# A nanobody interface with a SAM-dependent methyltransferase domain

A lysine stands out among the largely hydrophobic strand residues of this site, offering a positive charge, a long aliphatic stem and a backbone available for hydrogen bonding. It belongs to a SAM-dependent MTase RsmB/NOP-type domain-containing protein from a marine sediment metagenome; the sequence used may be one domain of that protein. All structures and changes in binding were computed, and none was measured.

Target sequence: MLKSGLLSLKSGGKLLYCTCSIAPEENELVVNEILKKMENYSIIEIFKDFGVPGLNNVFGIDLIEDLKLSQRLYPHIHDTIGFYFCLIKKLN

Starting nanobody (VHH): QVQLQESGGGLVQPGGSLRLSCAASGSDIKDHPIGWYRQAPGKQREPVAISASEGEAMYAEPVKGRFTISRDNAQNKVYLQMNSLKPEDTAVYYCWLFDIDREENSWGQGTQVTVSS

Backbone model:
């Protein structure tokens, strides 16, 4: 779904990938597997002065650098569930 | 530039309900993330409910099952239905929108919700 959505974008088009999970396997690793072989996309930071940057190293493996521009939100300090946001733009 | 105006806050007893409304102007809310954050006294602003797109909503754990976010694209509004309110829900509630096309965040001025006997 994410890959087909990205391929269908017009130049300058944007797609938001989001989940209610803290697991990298549902978040950064998904985006990394798709974008690591695609040159024509960038990640855009949504929240300014809020949220935590996405992971760009998971299990000792370096992911694409742009994943630092994806963002995680944690609603409570006692909550283990958070939100992941990754806004992707098609460049050409 | 999108402008957001909240309404519907007030004083309510524990177990009660309120419905917050947020009217947007300056852009169509369709296809933009829009939602609600809250800030209790002495605490940081935190997400409560976010509608990433029509039909997709995310909730903070403490409000799941009690709060429902919904959109009215025709009136360019978003709502937060708050049921089974607890004193811990007392906060200023802010409407938030991210305009994907302009890459801009917008915040409302906030509406006070007080849950007290």
């Amino acid at each position: 779904m994410l890959k087909s959505g990205l391929l269908s974008l017009k130049s300058g088009g944007k797609l938001l990938y989001c989940t209610c999970s803290i697991a990298p396997e549902e978040n950064e690793l998904v985006v990394n597997e798709i974008l690591k072989k695609m040159e024509n996309y960038s990640i855009i930071e949504i929240f300014k002065d809020f949220g935590v940057p996405g992971l760009n190293n998971v299990f000792g493996i370096d992911l694409i650098e742009d994943l630092k521009l994806s963002q995680r939100l944690y609603p409570h300090i006692h909550d283990t569930i958070g939100f992941y946001f990754c806004l992707i733009k098609k460049l050409n | 530039q999108v402008q957001l105006q909240e309404s519907g806050g007030g004083l309510v007893q524990p177990g009660g309900s309120l419905r917050l409304s947020c009217a947007a102007s300056g852009s169509d809310i369709k296809d933009h993330p829009i939602g609600w954050y809250r800030q209790a006294p002495g605490k940081q602003r935190e997400p409560v409910a976010i509608s990433a797109s029509e039909g997709e909503a995310m909730y903070a754990e403490p409000v799941k099952g009690r709060f429902t976010i919904s959109r009215d694209n025709a009136q360019n509004k978003v709502y937060l239905q708050m049921n089974s309110l607890k004193p811990e829900d007392t906060a200023v509630y802010y409407c938030w929108l991210f305009d994907i096309d302009r890459e801009e965040n917008s915040w409302g001025q906030g509406t006070q919700v007080t849950v007290s006997s």

Numbering is sequential along each chain. Substituted residues are the nanobody's, and the residues they contact are the target's. Each design was built on the best design so far and compared with it.

## The CDRs and the target's strands

The first design combined P33A, E56D and F98S. In CDR1, P33 had rested on L16; in CDR2, E56 had grazed C18; and in CDR3, F98 had packed against I46 and L87. Modelling indicated impaired binding, and no reliable pose emerged. Losing the aromatic ring at 98 was a plausible cause, although it was not isolated.

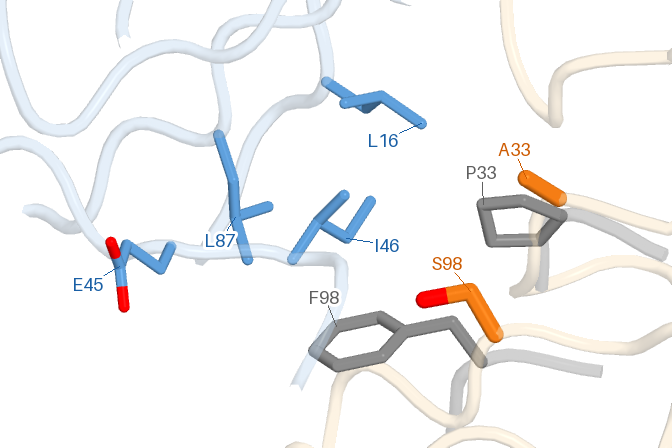
F98S and P33A near target L16, I46 and L87, with old side chains in gray, new ones in orange and target residues in blue. These views use one predicted model apiece and draw its polar contacts as dashes; the text follows the consensus of the predictions, so the two can differ.

The next design carried I50V in CDR2 with W96F and I100Y in CDR3. I50 had contacted F83 and F85, W96 had contacted F47, and I100 had lain against K14, forming a backbone hydrogen bond. The variant was predicted to perform worse than the starting design and could not be placed with confidence. Smaller side chains at 50 and 96 may have loosened the packing, or tyrosine may have crowded K14.

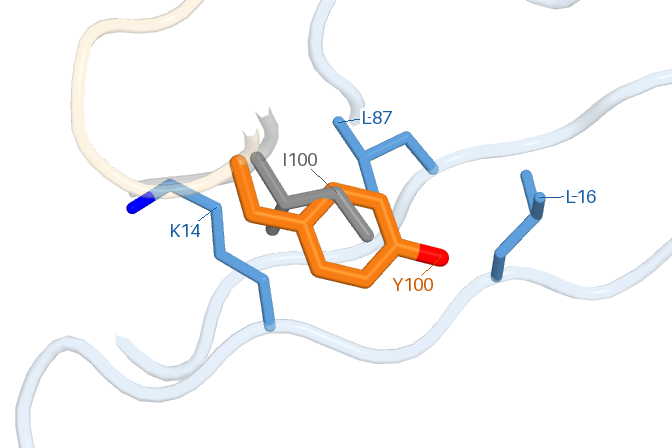
I100Y beside target K14, L16 and L87.

D101T changed a CDR3 aspartate that only brushed K14. It won on predicted affinity and was carried forward. Threonine likewise made little contact, while nanobody A52 gained packing on C18. These contacts did not readily explain the gain.

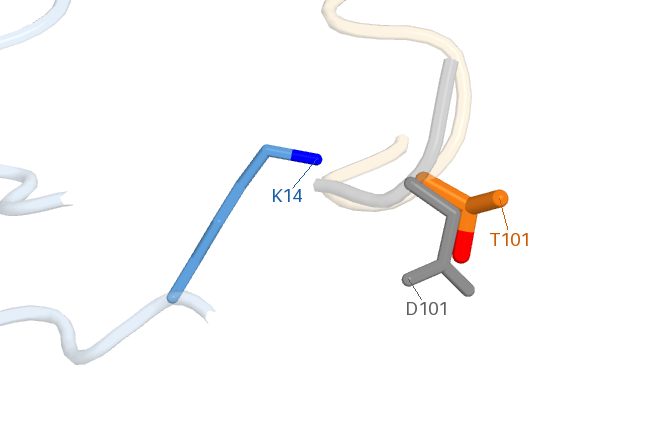
D101T beside target K14.

P33Q, F98L and N105G altered the proline on L16, the phenylalanine on I46 and L87, and a CDR3 asparagine hydrogen-bonded to the I46 backbone. Predicted engagement of the target waned sharply, leaving no dependable pose. Glycine cannot supply the side-chain hydrogen bond, but the other substitutions may also have contributed.

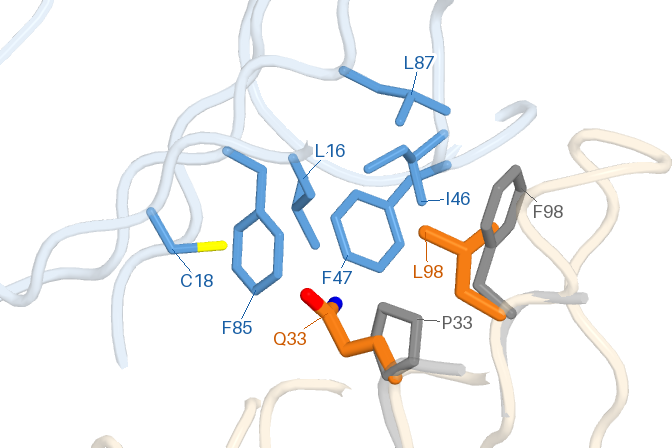
F98L and P33Q laid onto the earlier design's pose, near target L16, I46 and L87.

## CDR2 and the cysteine-bearing surface

M58W, F98V and E103Y were introduced together. M58 in CDR2 had covered C18, T19, C20, F83 and F85; F98 had met I46 and L87; and E103 in CDR3 had packed on K14 and I44, forming a salt bridge with the lysine. The model returned greatly impaired binding and no trustworthy placement. Added bulk at 58, reduced packing at 98 and the missing charge were all possible causes.

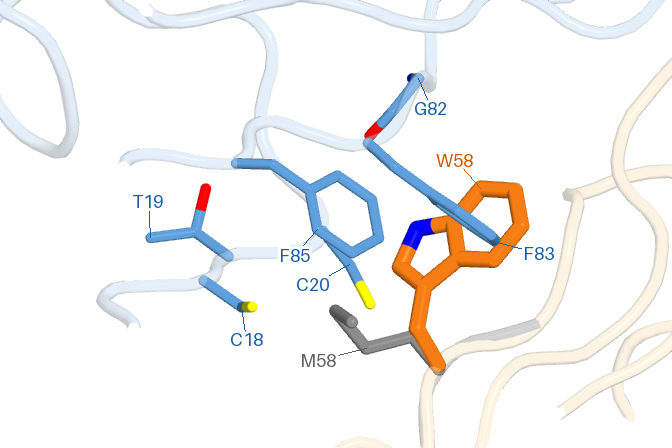
M58W laid onto the earlier design's pose, near target C18, T19, C20, F83 and F85.

Another design paired M58I, on that same surface, with I29L in CDR1 and A57L in CDR2, where neither residue had steady target contact. It was predicted to outperform the best design so far, and all three substitutions were retained. I58 kept the methionine's partners except F85, while both leucines stayed out of steady contact. Nanobody A60, I100 and W107 gained packing on target F83, L87 and F50, respectively, whereas nanobody Y37 lost F50 and L73, and A52 lost C18. The interface may have settled differently, but no single substitution could be credited.

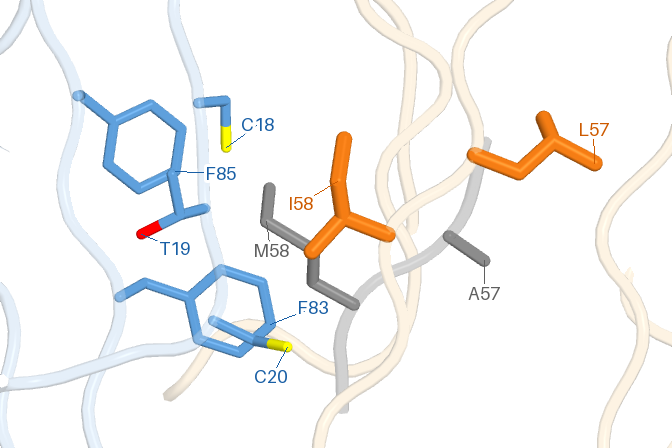
M58I and A57L near target C18, T19, C20, F83 and F85.

P33A, G55D and I58V followed. P33 had packed on L16, G55 in CDR2 had no steady partner, and I58 had touched C18, T19, C20 and F83. The variant came out ahead on predicted affinity and became the best design so far. V58 preserved the isoleucine's contacts, A33 only skimmed L16, and D55 found no steady partner. Nanobody A52 now reached L16 and Q44 reached H76, while I100 lost L87. Smaller side chains may have allowed a closer approach. The result also suggested that P33A alone had not caused the first design's decline.

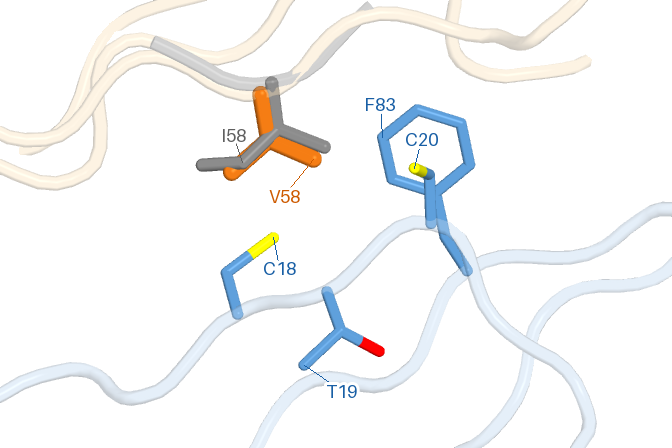
I58V against target C18, T19, C20 and F83.

V58L, I100E and E103M replaced the valine on this patch and two CDR3 partners of K14, including the glutamate that also touched I44. Computed engagement fell steeply, and the pose became uncertain. Moving the acid from 103 to 100 may have failed to replace the salt bridge, or leucine may have fitted poorly at 58.

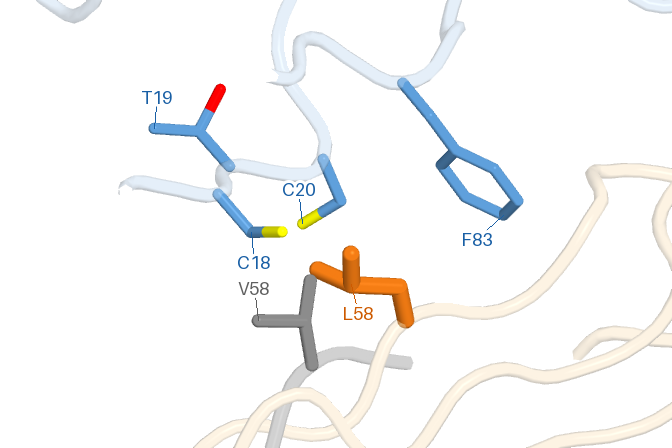
V58L near target C18, T19, C20 and F83.

## Around target L16 and the neighbouring phenylalanines

A52L enlarged the CDR2 alanine lying against L16. The modelled result was severely impaired binding, without a credible pose. The space there was probably too shallow for leucine.

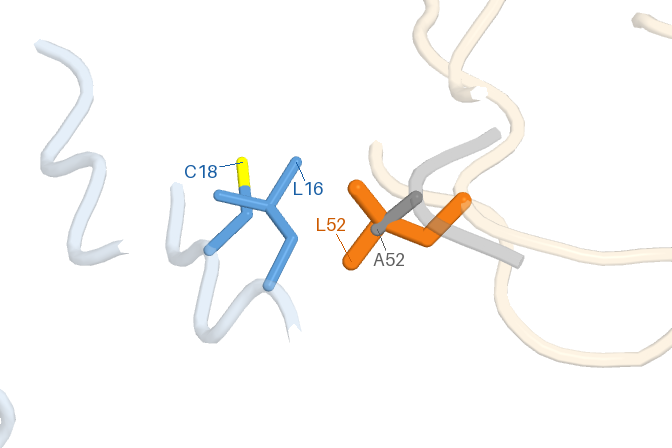
A52L laid onto the earlier design's pose, beside target L16 and C18.

A33V changed the CDR1 alanine that lightly touched L16. This variant was predicted to perform far worse than the best design so far, and its position on the target was unresolved. Proline and alanine had both been accommodated, so valine's branched shape may have mattered more than its size.

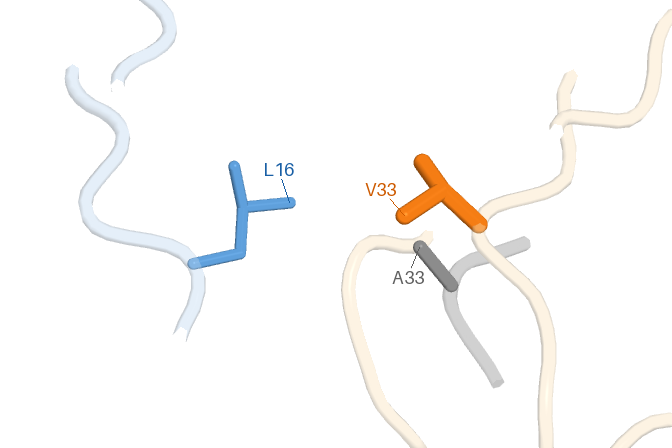
A33V beside target L16.

I50L, T101I and E103Y were then combined. I50 had packed on C18, F83 and F85, T101 had by now formed a backbone hydrogen bond to K14, and E103 had supplied the salt bridge and I44 contact. The design lost heavily on predicted affinity and yielded no convincing complex. Removing the acid at 103 was again a suspect, as was reshaping the side chain at 50.

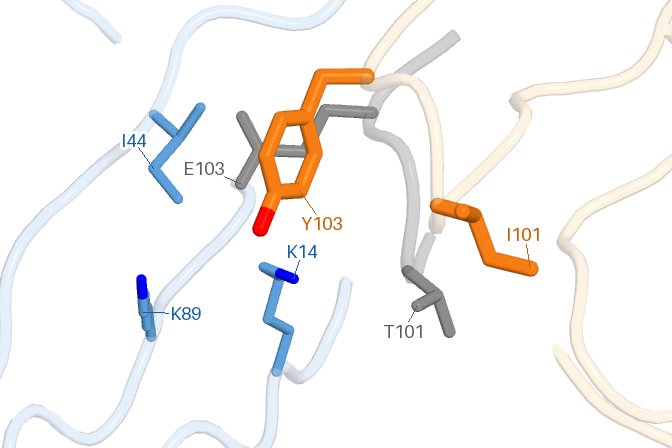
E103Y and T101I laid onto the earlier design's pose, near target K14, I44 and K89.

A52G, V58I and W96Y affected the contacts with L16, the C18–C20 stretch and F83, and F47, respectively. Engagement was predicted to weaken markedly, with no secure pose. Because isoleucine had served at 58 before, the lost methyl group at 52 or smaller ring at 96 seemed likelier causes.

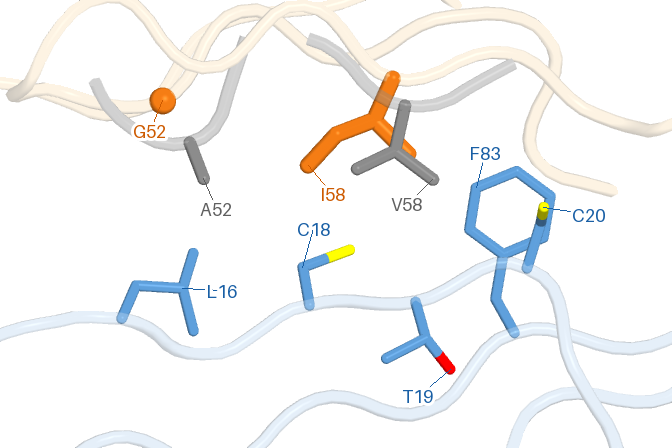
V58I and A52G laid onto the earlier design's pose, near target L16, C18, C20 and F83.

I50M alone replaced the isoleucine on C18, F83 and F85. The calculation gave strongly impaired binding and no well-defined placement. Hydrophobicity was apparently insufficient: with valine and leucine also appearing only in poorer designs, this position seemed to favor isoleucine's particular shape.

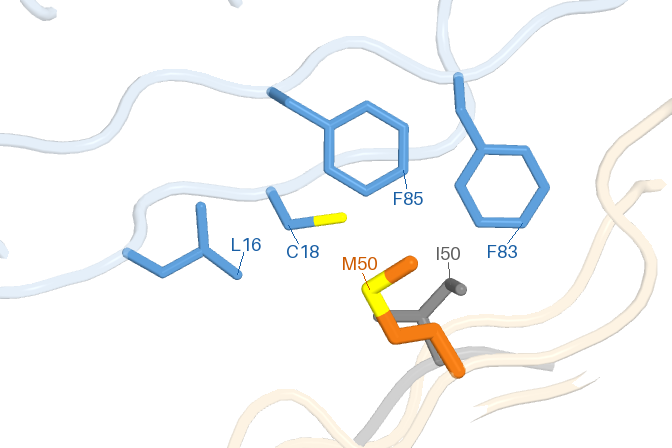
I50M near target L16, C18, F83 and F85.

A52P changed the alanine resting on L16. The variant was predicted to perform better than the best design so far and replaced it. P52 packed on both L16 and C18. In the nanobody framework, E46 gained packing on P75 and P62 on I81, while Q44 lost H76. The compact ring probably filled space that leucine overfilled, and may also have stiffened CDR2.

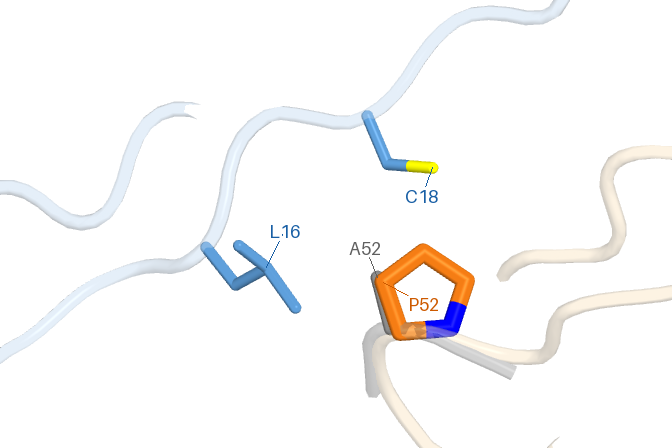
A52P against target L16 and C18.

## CDR3 along target K14 and I46

N105P replaced the asparagine hydrogen-bonded to the backbone of I46. It lost by a wide margin on predicted affinity. Proline made only glancing contact with I46, and the hydrogen bond disappeared. That loss was the likely cause, although proline may also have distorted the loop.

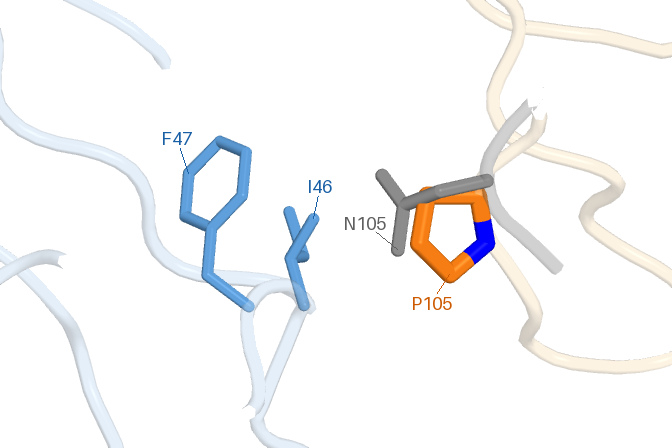
N105P beside target I46 and F47.

T101V, E103D and N105Y changed the residues providing the backbone bond to K14, the salt bridge and packing at K14 and I44, and the bond to I46. Modelled engagement declined greatly. V101 kept the backbone bond and D103 kept the salt bridge, but the shorter acid lost its packing. Y105 merely brushed I46, K48 and D49, without the hydrogen bond. Preserving the charge pair was evidently not enough.

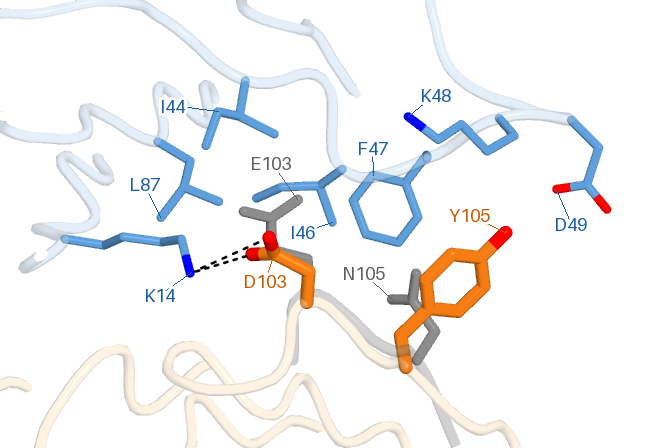
E103D and N105Y near target K14, I44, I46, K48 and D49.

## The complete interface

The best design overall carried I29L, P33A, A52P, G55D, A57L, M58V and D101T. Its predicted binding was far better than that of the starting nanobody, and its interface was modelled with moderate confidence.

Final nanobody: QVQLQESGGGLVQPGGSLRLSCAASGSDLKDHAIGWYRQAPGKQREPVAISPSEDELVYAEPVKGRFTISRDNAQNKVYLQMNSLKPEDTAVYYCWLFDITREENSWGQGTQVTVSS

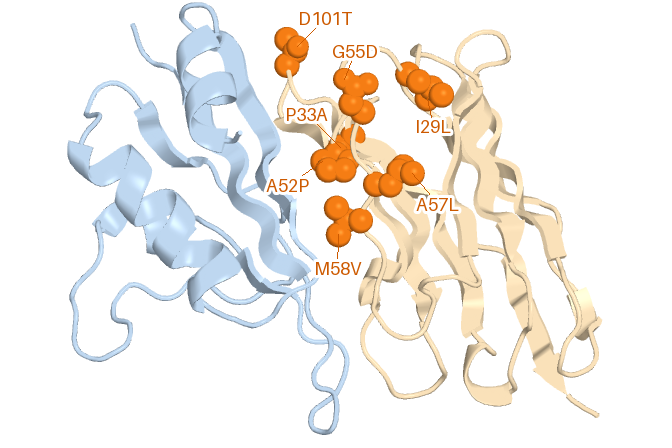
The final complex, with the target in pale blue, the nanobody in pale orange and side chains that differ from the start as orange spheres.

The predictions favored compact, closely fitted hydrophobic side chains on the target's strands: isoleucine at nanobody position 50 against C18, F83 and F85, proline at 52 against L16 and C18, and alanine at 33. Valine or isoleucine at 58 suited C18–C20 and F83, although neither was tested alone. Framework residues extended the interface to target F47, F50, L73, P75, H76 and I81.

In CDR3, the predictions favored threonine over aspartate at 101 and an asparagine at 105 able to hydrogen-bond to the target's I46 backbone. They also supported keeping W96 on target F47, F98 on I46 and L87, and I100 and E103 around K14, though these four were changed only in combinations. The clearest substitutions to avoid were leucine at 52, valine at 33, methionine at 50 and proline at 105, each of which alone sharply reduced predicted binding.